# Side-chain changes in a minibinder against a Thalassospira UPF0235 protein

The target was UPF0235 protein COO20_20815 from Thalassospira, or possibly one domain of it: MIAKPACEMLPDGGAVRLYLRLTPKASRNAVGGCHQDADGQCRLKATVTTVPENGKANEALVKLLAKTAKWPKSAIEIVSGQTDRNKVLTIAGDAMQIMAQINIWTGEN

The starting design was a minibinder of 80 residues: SIRIEETVNFKSPYGILIARLTVYDDGAILRVRIRDKKGRIHHATHRSPTLHKLVKSAKEAKQLARFLANNVAYMVLKAQ

The predicted pose of the binder on its target:
């Protein structure tokens, strides 16, 4: 089984695609760790205390990532999995720096 | 001027990777050579104006070079 990385640089070098698993209604807001799907896809783990309804958990996720990494909220977009725990995001900016930050997070247990 | 420069050579799921991460006072460059599992050679160069702000040591640079090279290899080979 070939592992798929939690993030990948988009072709123009101006953005990163991030595979993420969000757990809403958690006891704390946190980013860190890796969840591996059955097909080998690694996903960055994140938790938010917010309920999943009406996009509230998604909004909390974007705020958490922006605050923790010091990325502009406008640079972060959920492009797939709006109503699913397994999400795909894009983060616009310096792709190598963004991937390095994600690597720091996925190395946390 | 160069602050940190590290080269790593390792076996990965995508083949044998050689990566050099050069960190300057004002940016960074990653150079990757990939020998894929069919023996074909690929290379890629990526520049970052802000990565230097995250890298403080040679140990961190080596760890990052491995991670970034793996990601670059995945991207290059997926495009095949």
């Amino acid at each position: 089984m070939i592992a798929k990385p939690a993030c990948e640089m988009l072709p123009d070098g101006g953005a990163v695609r991030l595979y993420l698993r969000l757990t809403p209604k958690a006891s704390r807001n946190a980013v860190g760790g890796c969840h591996q799907d059955a097909d080998g896809q690694c996903r960055l783990k994140a938790t938010v205390t917010t309920v999943p309804e009406n996009g509230k958990a998604n909004e909390a996720l974007v705020k958490l990532l922006a605050k923790t990494a010091k990325w502009p909220k406008s640079a972060i977009e959920i492009v797939s999995g709006q109503t699913d725990r397994n999400k795909v995001l894009t983060i616009a900016g310096d792709a190598m720096q963004i991937m390095a930050q994600i690597n720091i997070w996925t190395g946390e247990n | 001027s160069i602050r940190i420069e590290e080269t790593v050579n390792f076996k990965s799921p995508y083949g044998i990777l050689i990566a050099r991460l050069t960190v300057y006072d004002d940016g960074a460059i990653l150079r990757v050579r990939i020998r894929d599992k069919k023996g074909r050679i690929h290379h890629a160069t990526h520049r970052s104006p802000t990565l230097h702000k995250l890298v403080k040591s040679a140990k961190e640079a080596k760890q990052l070079a491995r991670f970034l090279a793996n990601n670059v290899a995945y991207m290059v080979l997926k495009a095949q």

The site comprised a target helix running through Met96, Ala100 and Asn103, the loop residue Asp94 just before it, and the target's N-terminal segment as far as Met9. The binder met it with its fourth strand, the following loop and its helix. All structures and binding effects described here were inferred by computation, not observed in an experiment.

Each mutant of the binder was compared with the reference, the best design up to that point. Changes were carried forward only when a mutant became the new reference.

## The fourth strand and the edges of the site

With valine in place of Ser48, the binder was far less likely to bind, by the model. Ser48, on the fourth strand, had hydrogen-bonded to target Asp94 and rested against target Met96. The mutant could not be placed reliably on the target. Valine has no hydroxyl and branches close to the backbone, so a lost bond, crowding or both may have been responsible.

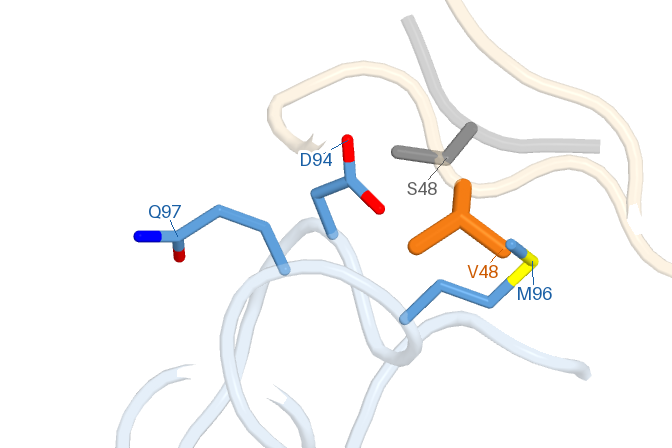
Valine (orange) in place of Ser48 (gray), laid onto the reference pose beside target Asp94, Met96 and Gln97 (blue). Throughout, dashed lines are the polar contacts of just the one model drawn; a bond that most other predictions lack is treated as absent in the text.

Leucine in place of Pro13 made essentially no predicted difference. This loop position exchanged a contact with target Ile2 for one with target Met1, and one nonpolar contact at the tip of the chain was apparently as good as another.

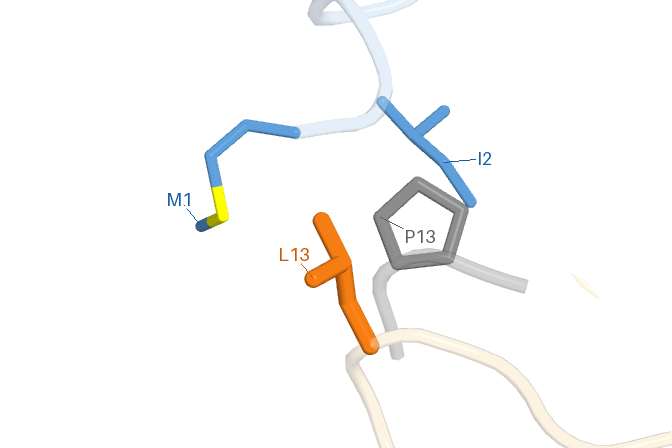
Leucine in place of Pro13, near target Met1 and Ile2.

A mutant with alanine in place of Leu21, leucine in place of Arg47, asparagine in place of Thr50 and tyrosine in place of Leu54 was strongly disfavored by the calculation. Asn50 preserved the hydrogen bonds to target Asp94, and positions 21 and 47 had only grazed target Met96. Tyr54 still met target Gln97 but lost leucine's contact with target Ala100. A poorly fitting ring, or a cavity left in the binder's second strand by Ala21, might have contributed, but neither change was tested alone.

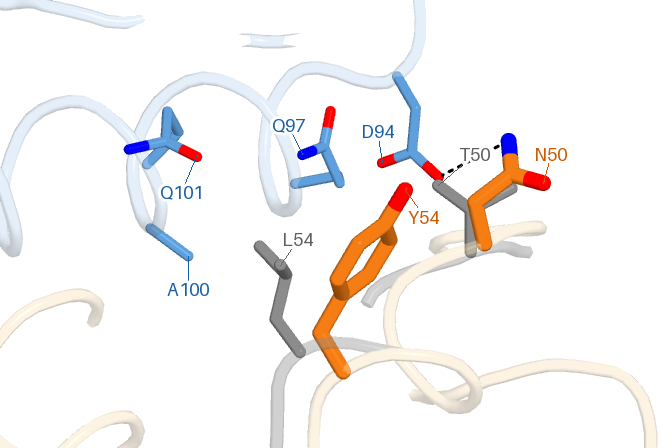
Asparagine in place of Thr50 and tyrosine in place of Leu54, with target Asp94, Gln97, Ala100 and Gln101.

The next mutant carried phenylalanine in place of Leu21, tryptophan in place of Ser48, serine in place of Thr50 and arginine in place of Lys78. The predicted effect was large and negative, and no dependable pose emerged. Ser50 kept a hydroxyl and Arg78 a positive charge, so suspicion fell on the new rings, especially Trp48, which put great bulk where serine had bonded to target Asp94.

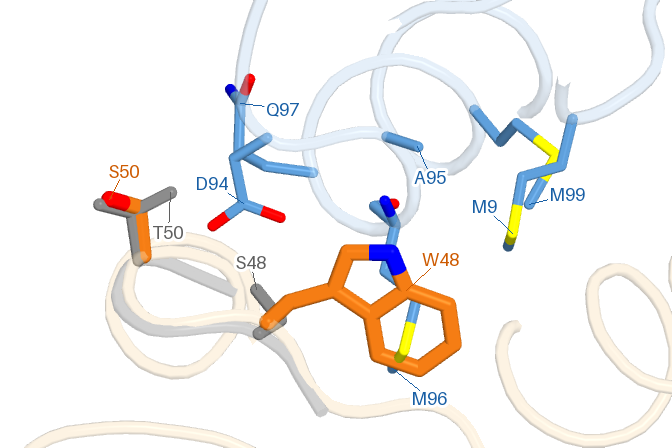
Tryptophan in place of Ser48 and serine in place of Thr50, laid onto the reference pose near target Asp94, Met96 and Gln97.

Proline in place of Ser48 underperformed by a wide margin in silico. It still lay against target Met96, but the hydrogen bond to target Asp94 was gone. Proline also lacks a backbone NH and tends to distort strands. Together with the valine result, this suggested that nonpolar contact alone was insufficient here.

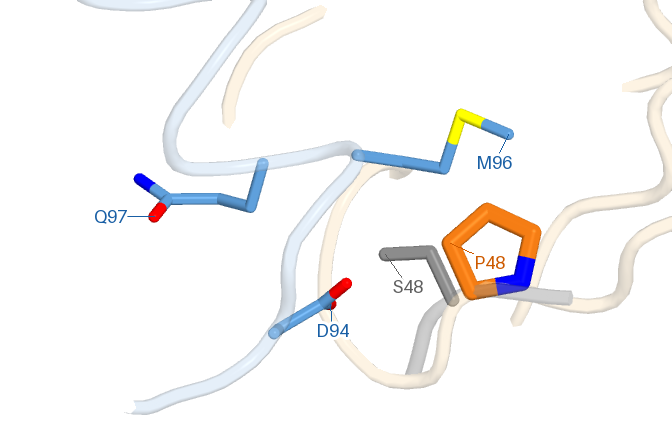
Proline in place of Ser48, with target Asp94, Met96 and Gln97.

## Along the target helix

The calculation disfavored a mutant with phenylalanine in place of Leu30, aspartate in place of Pro49, methionine in place of Leu64 and glutamate in place of Lys78. Phe30 stayed against target Met96, Asp49 made a backbone hydrogen bond to target Asp94, and Met64 reached beyond target Ala100 to Ile104. However, the salt bridge from position 78 to target Glu8 disappeared. Placing negative charges near the target's Glu8 and Asp94 may have outweighed the added packing.

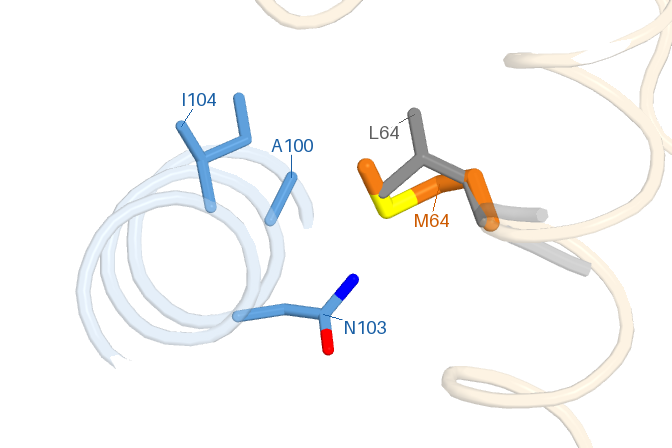
Methionine in place of Leu64, with target Ala100, Asn103 and Ile104.

Methionine in place of Leu54 had a positive predicted effect, and this mutant became the reference. From the loop after the fourth strand, leucine had touched target Gln97 and Ala100. Methionine kept both and added target Gln101, probably because its longer, flexible chain could lie farther along the helix.

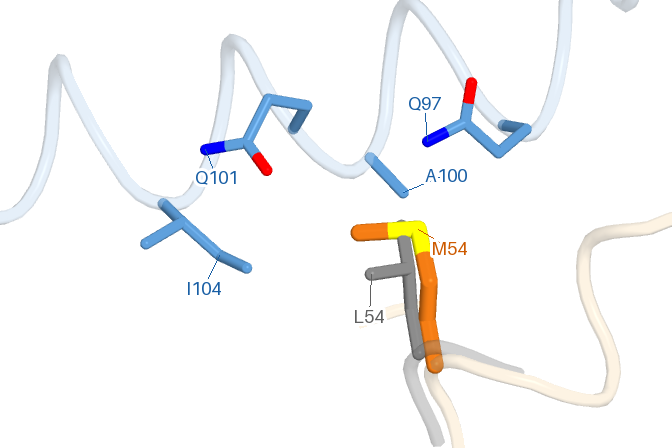
Methionine in place of Leu54, with target Gln97, Ala100, Gln101 and Ile104.

Phenylalanine in place of Leu51 left the binder less likely to bind, by the model. The ring retained this loop position's contact with target Met96 and added target Ala100, so the contacts did not explain the decline. Touching more of the target did not guarantee a better fit.

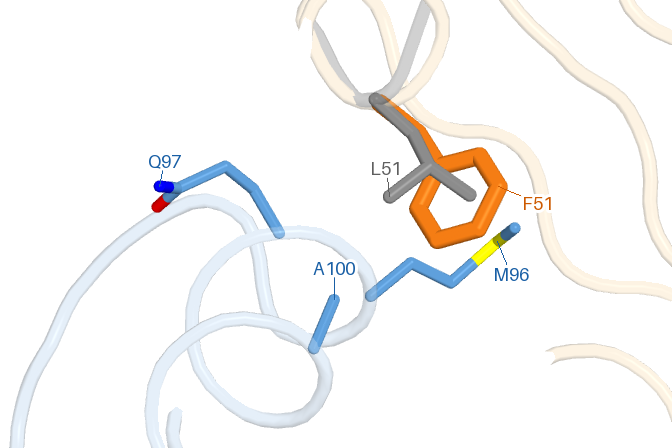
Phenylalanine in place of Leu51, with target Met96, Gln97 and Ala100.

Alanine in place of His46, isoleucine in place of Arg47, asparagine in place of Ser48 and threonine in place of Phe67 together had a strongly negative predicted effect. Position 46 lost target Met9, and position 67 lost target Met99. Asn48 still hydrogen-bonded to target Asp94, but that aspartate lost its packing with binder Pro49 and its backbone bond with binder Thr50. Thinner packing and a shifted loop were both plausible causes, despite new contacts elsewhere.

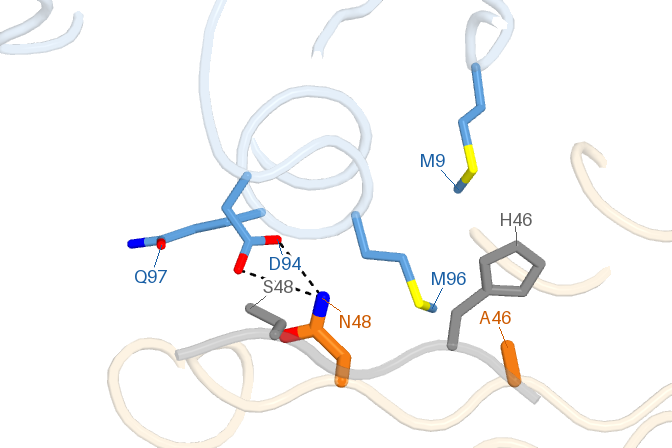
Asparagine in place of Ser48 and alanine in place of His46, with target Met9, Asp94 and Met96.

## The binder helix and the target's two ends

Leucine in place of Pro13, now in the design carrying Met54, performed about as well as the reference in silico. Proline had no stable target contact in this background, whereas leucine touched target Ile2. That peripheral contact seemed to count for little.

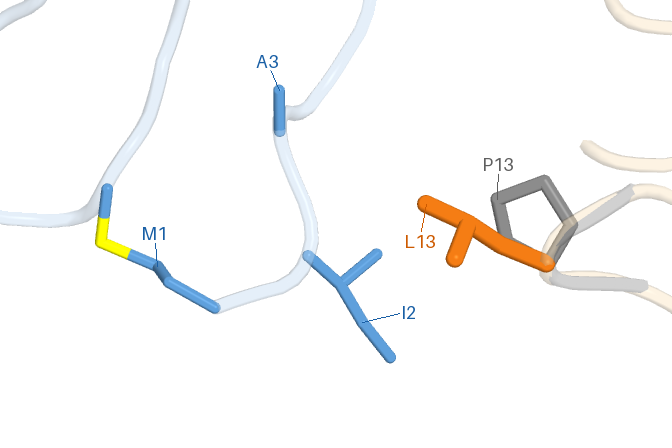
Leucine in place of Pro13, with target Met1, Ile2 and Ala3.

A mutant with serine in place of Met54, glycine in place of Phe67, leucine in place of Tyr74 and asparagine in place of Lys78 was favored by the calculation and became the reference. The changed positions mostly gave up contacts: Ser54 only brushed target Gln97, Gly67 no longer covered target Met99, and Leu74 and Asn78 both let go of target Glu8. Elsewhere, binder Gln63 and Arg66 gained target Asn109, and binder Leu64 gained target Ile104. Although glycine usually destabilizes a helix, removing the ring at 67 may have let the target's C-terminal end settle closer. No mutant isolated that change.

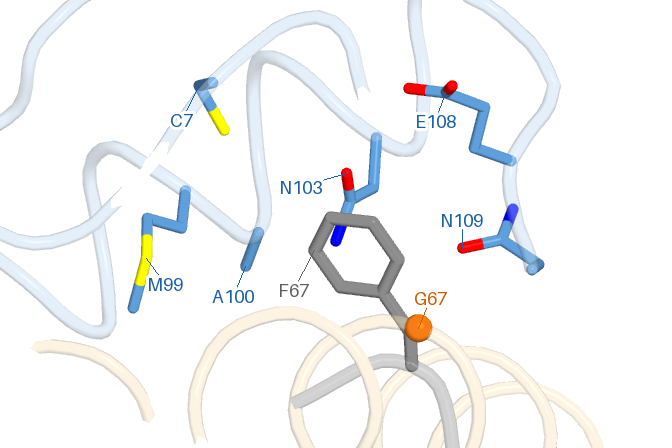
Glycine in place of Phe67, with target Met99, Asn103, Glu108 and Asn109.

For tyrosine in place of Leu74, the predicted effect was neutral. Both side chains lay against target Pro5, and tyrosine also reached target Glu8, while other binder residues picked up target Met1 and Ala3. Extra packing at this edge again appeared to add little.

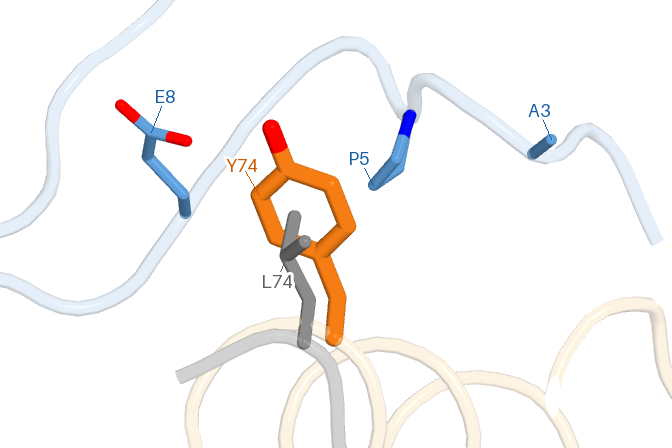
Tyrosine in place of Leu74, with target Ala3, Pro5 and Glu8.

With tryptophan in place of Arg47, isoleucine in place of Leu51, alanine in place of Gln63 and glutamate in place of Asn71, the binder was much less likely to bind, by the model. Its placement was too uncertain to read contacts from. In the reference, Arg47 and Leu51 had only skimmed the target, and Gln63 had touched target Asn109. Asn71 had been more involved, hydrogen-bonding to the target's Cys7 backbone and Asn103 while resting on its Met99. Glutamate's charged side chain cannot donate hydrogen bonds as an amide does, making it a likely but unproven cause.

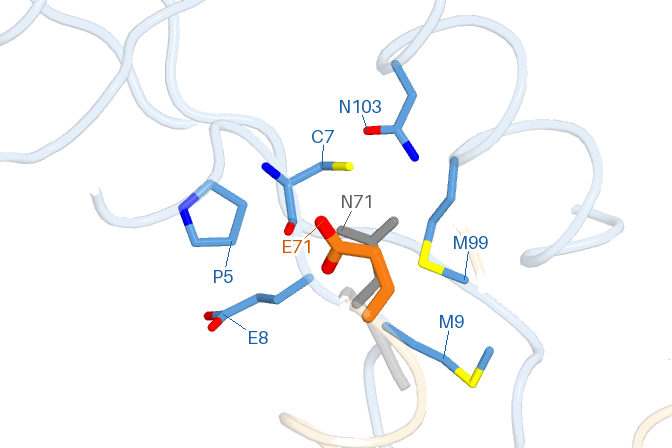
Glutamate in place of Asn71, with target Cys7, Met9, Met99 and Asn103.

## The loop and helix across the site

Serine in place of Thr50, lysine in place of Gln63, leucine in place of Gly67 and serine in place of Met75 gave a mutant that underperformed in silico. Ser50 held the bonds to target Asp94, Ser75 still touched target Met9, and Lys63 hydrogen-bonded to target Asn109. Leu67 pressed against target Asn103 and Glu108, while binder Leu64 and Arg66 lost target Ile104 and Asn109, respectively. This was consistent with bulk at 67 holding the surfaces apart, though shortening Met75 could also have mattered.

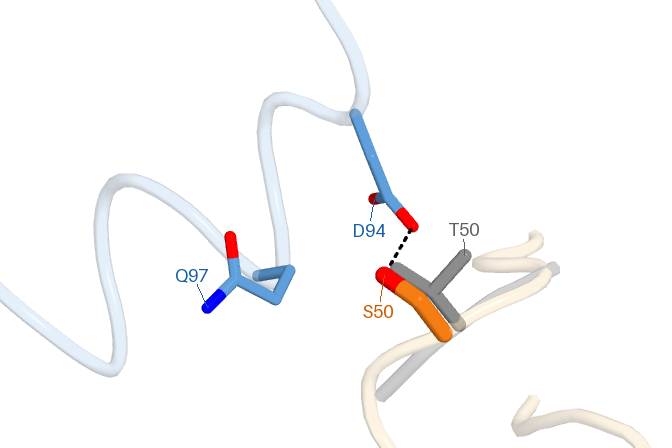
Serine in place of Thr50, with target Asp94 and Gln97.

Methionine in place of Ser54, isoleucine in place of Leu64, tyrosine in place of Leu74 and lysine in place of Asn78 together outperformed the reference in silico, and this mutant replaced it. Met54 again spanned target Gln97, Ala100 and Gln101, Tyr74 lay against target Lys4 and Pro5, and Lys78 restored the salt bridge to target Glu8. Ile64 lost target Ile104 and scarcely reached target Ala100. Since Tyr74 alone had been neutral, Met54 and Lys78 were the more plausible contributors, now in combination with Gly67.

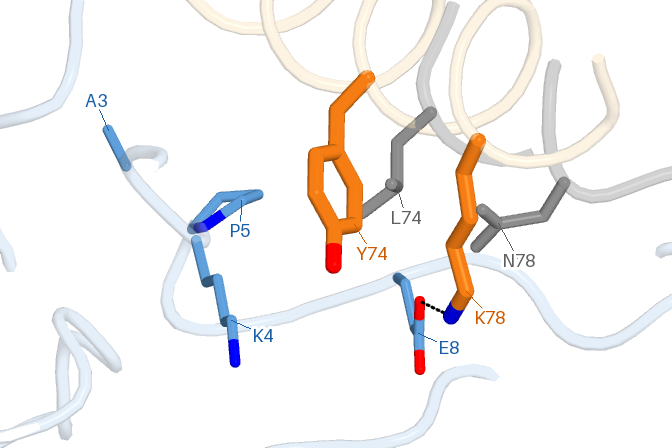
Tyrosine in place of Leu74 and lysine in place of Asn78, with target Lys4, Pro5 and Glu8.

Another mutant combined methionine in place of His46, tyrosine in place of Leu68, asparagine in place of Tyr74 and tryptophan in place of Met75. It was heavily disfavored by the calculation and yielded no trustworthy complex. Between them, binder His46, Leu68 and Met75 had covered target Met9, Met96 and Met99. Large rings at 68 and 75 may have overfilled this nonpolar center, although the individual effects could not be separated.

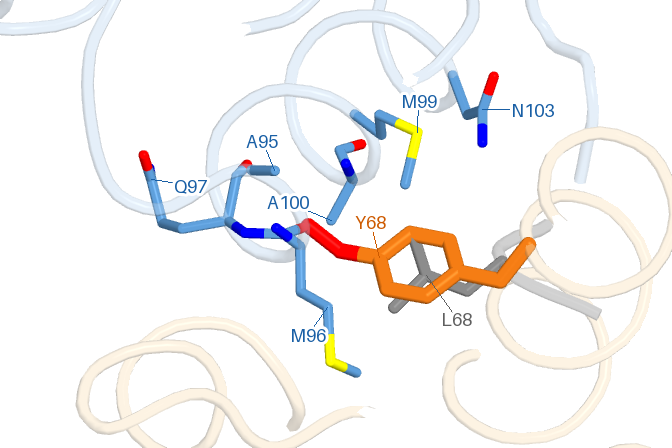
Tyrosine in place of Leu68, with target Met96, Met99 and Ala100.

Glycine in place of Thr50 left the binder about as likely to bind, by the model. The side-chain hydrogen bond to target Asp94 vanished, as did binder Met75's contact with target Met99. The backbone bond to target Asp94 survived, however, and another formed to target Gln97. The main chain seemed to do the useful work at this position.

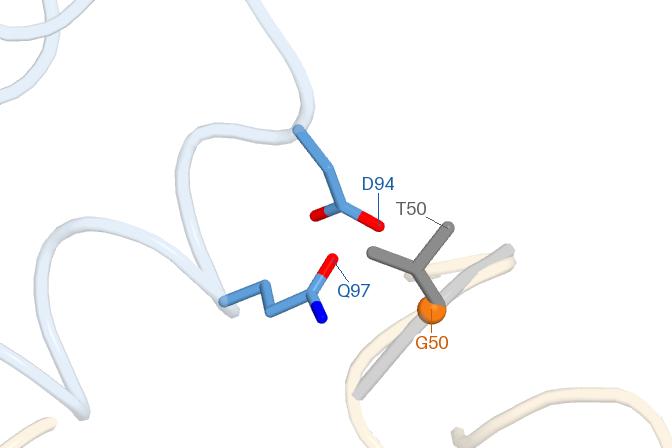
Glycine in place of Thr50, with target Asp94 and Gln97.

## The whole interface

The best design overall was the last reference: SIRIEETVNFKSPYGILIARLTVYDDGAILRVRIRDKKGRIHHATHRSPTLHKMVKSAKEAKQIARGLANNVAYMVLKAQ

It differed from the start by methionine in place of Leu54, isoleucine in place of Leu64 and glycine in place of Phe67. It far outperformed the start in silico, and its interface was predicted with confidence.

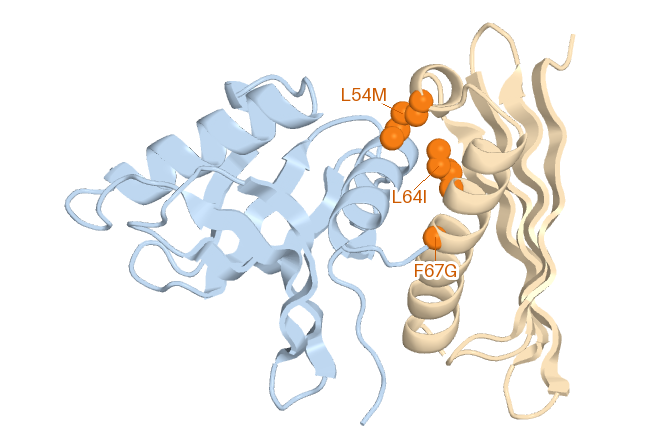
The final complex, with the target pale blue, the binder pale orange and the side chains that differ from the start as orange spheres.

Against this target, the predictions favored a nonpolar center bordered by well-placed polar groups. Binder His46, Leu51, Leu68 and Met75 covered the patch formed by target Met9, Met96 and Met99, while a long, flexible methionine at 54 followed the target helix. Target Asp94 was best served by a small hydrogen-bonding serine at binder position 48 and by the backbone at 50. On the binder helix, the preferred combination had an amide at 71 linking target Cys7 and Asn103, minimal bulk at 67, and a positive charge at 78 facing target Glu8, although one favored mutant did without that charge. Binder positions 13, 50 and 74 tolerated the single changes tried.

The clearest things to avoid, by the model, were valine or proline at 48 and phenylalanine at 51. Combined changes cautioned, less conclusively, against acidic side chains at 49, 71 and 78 and large rings at 48, 54, 68 and 75.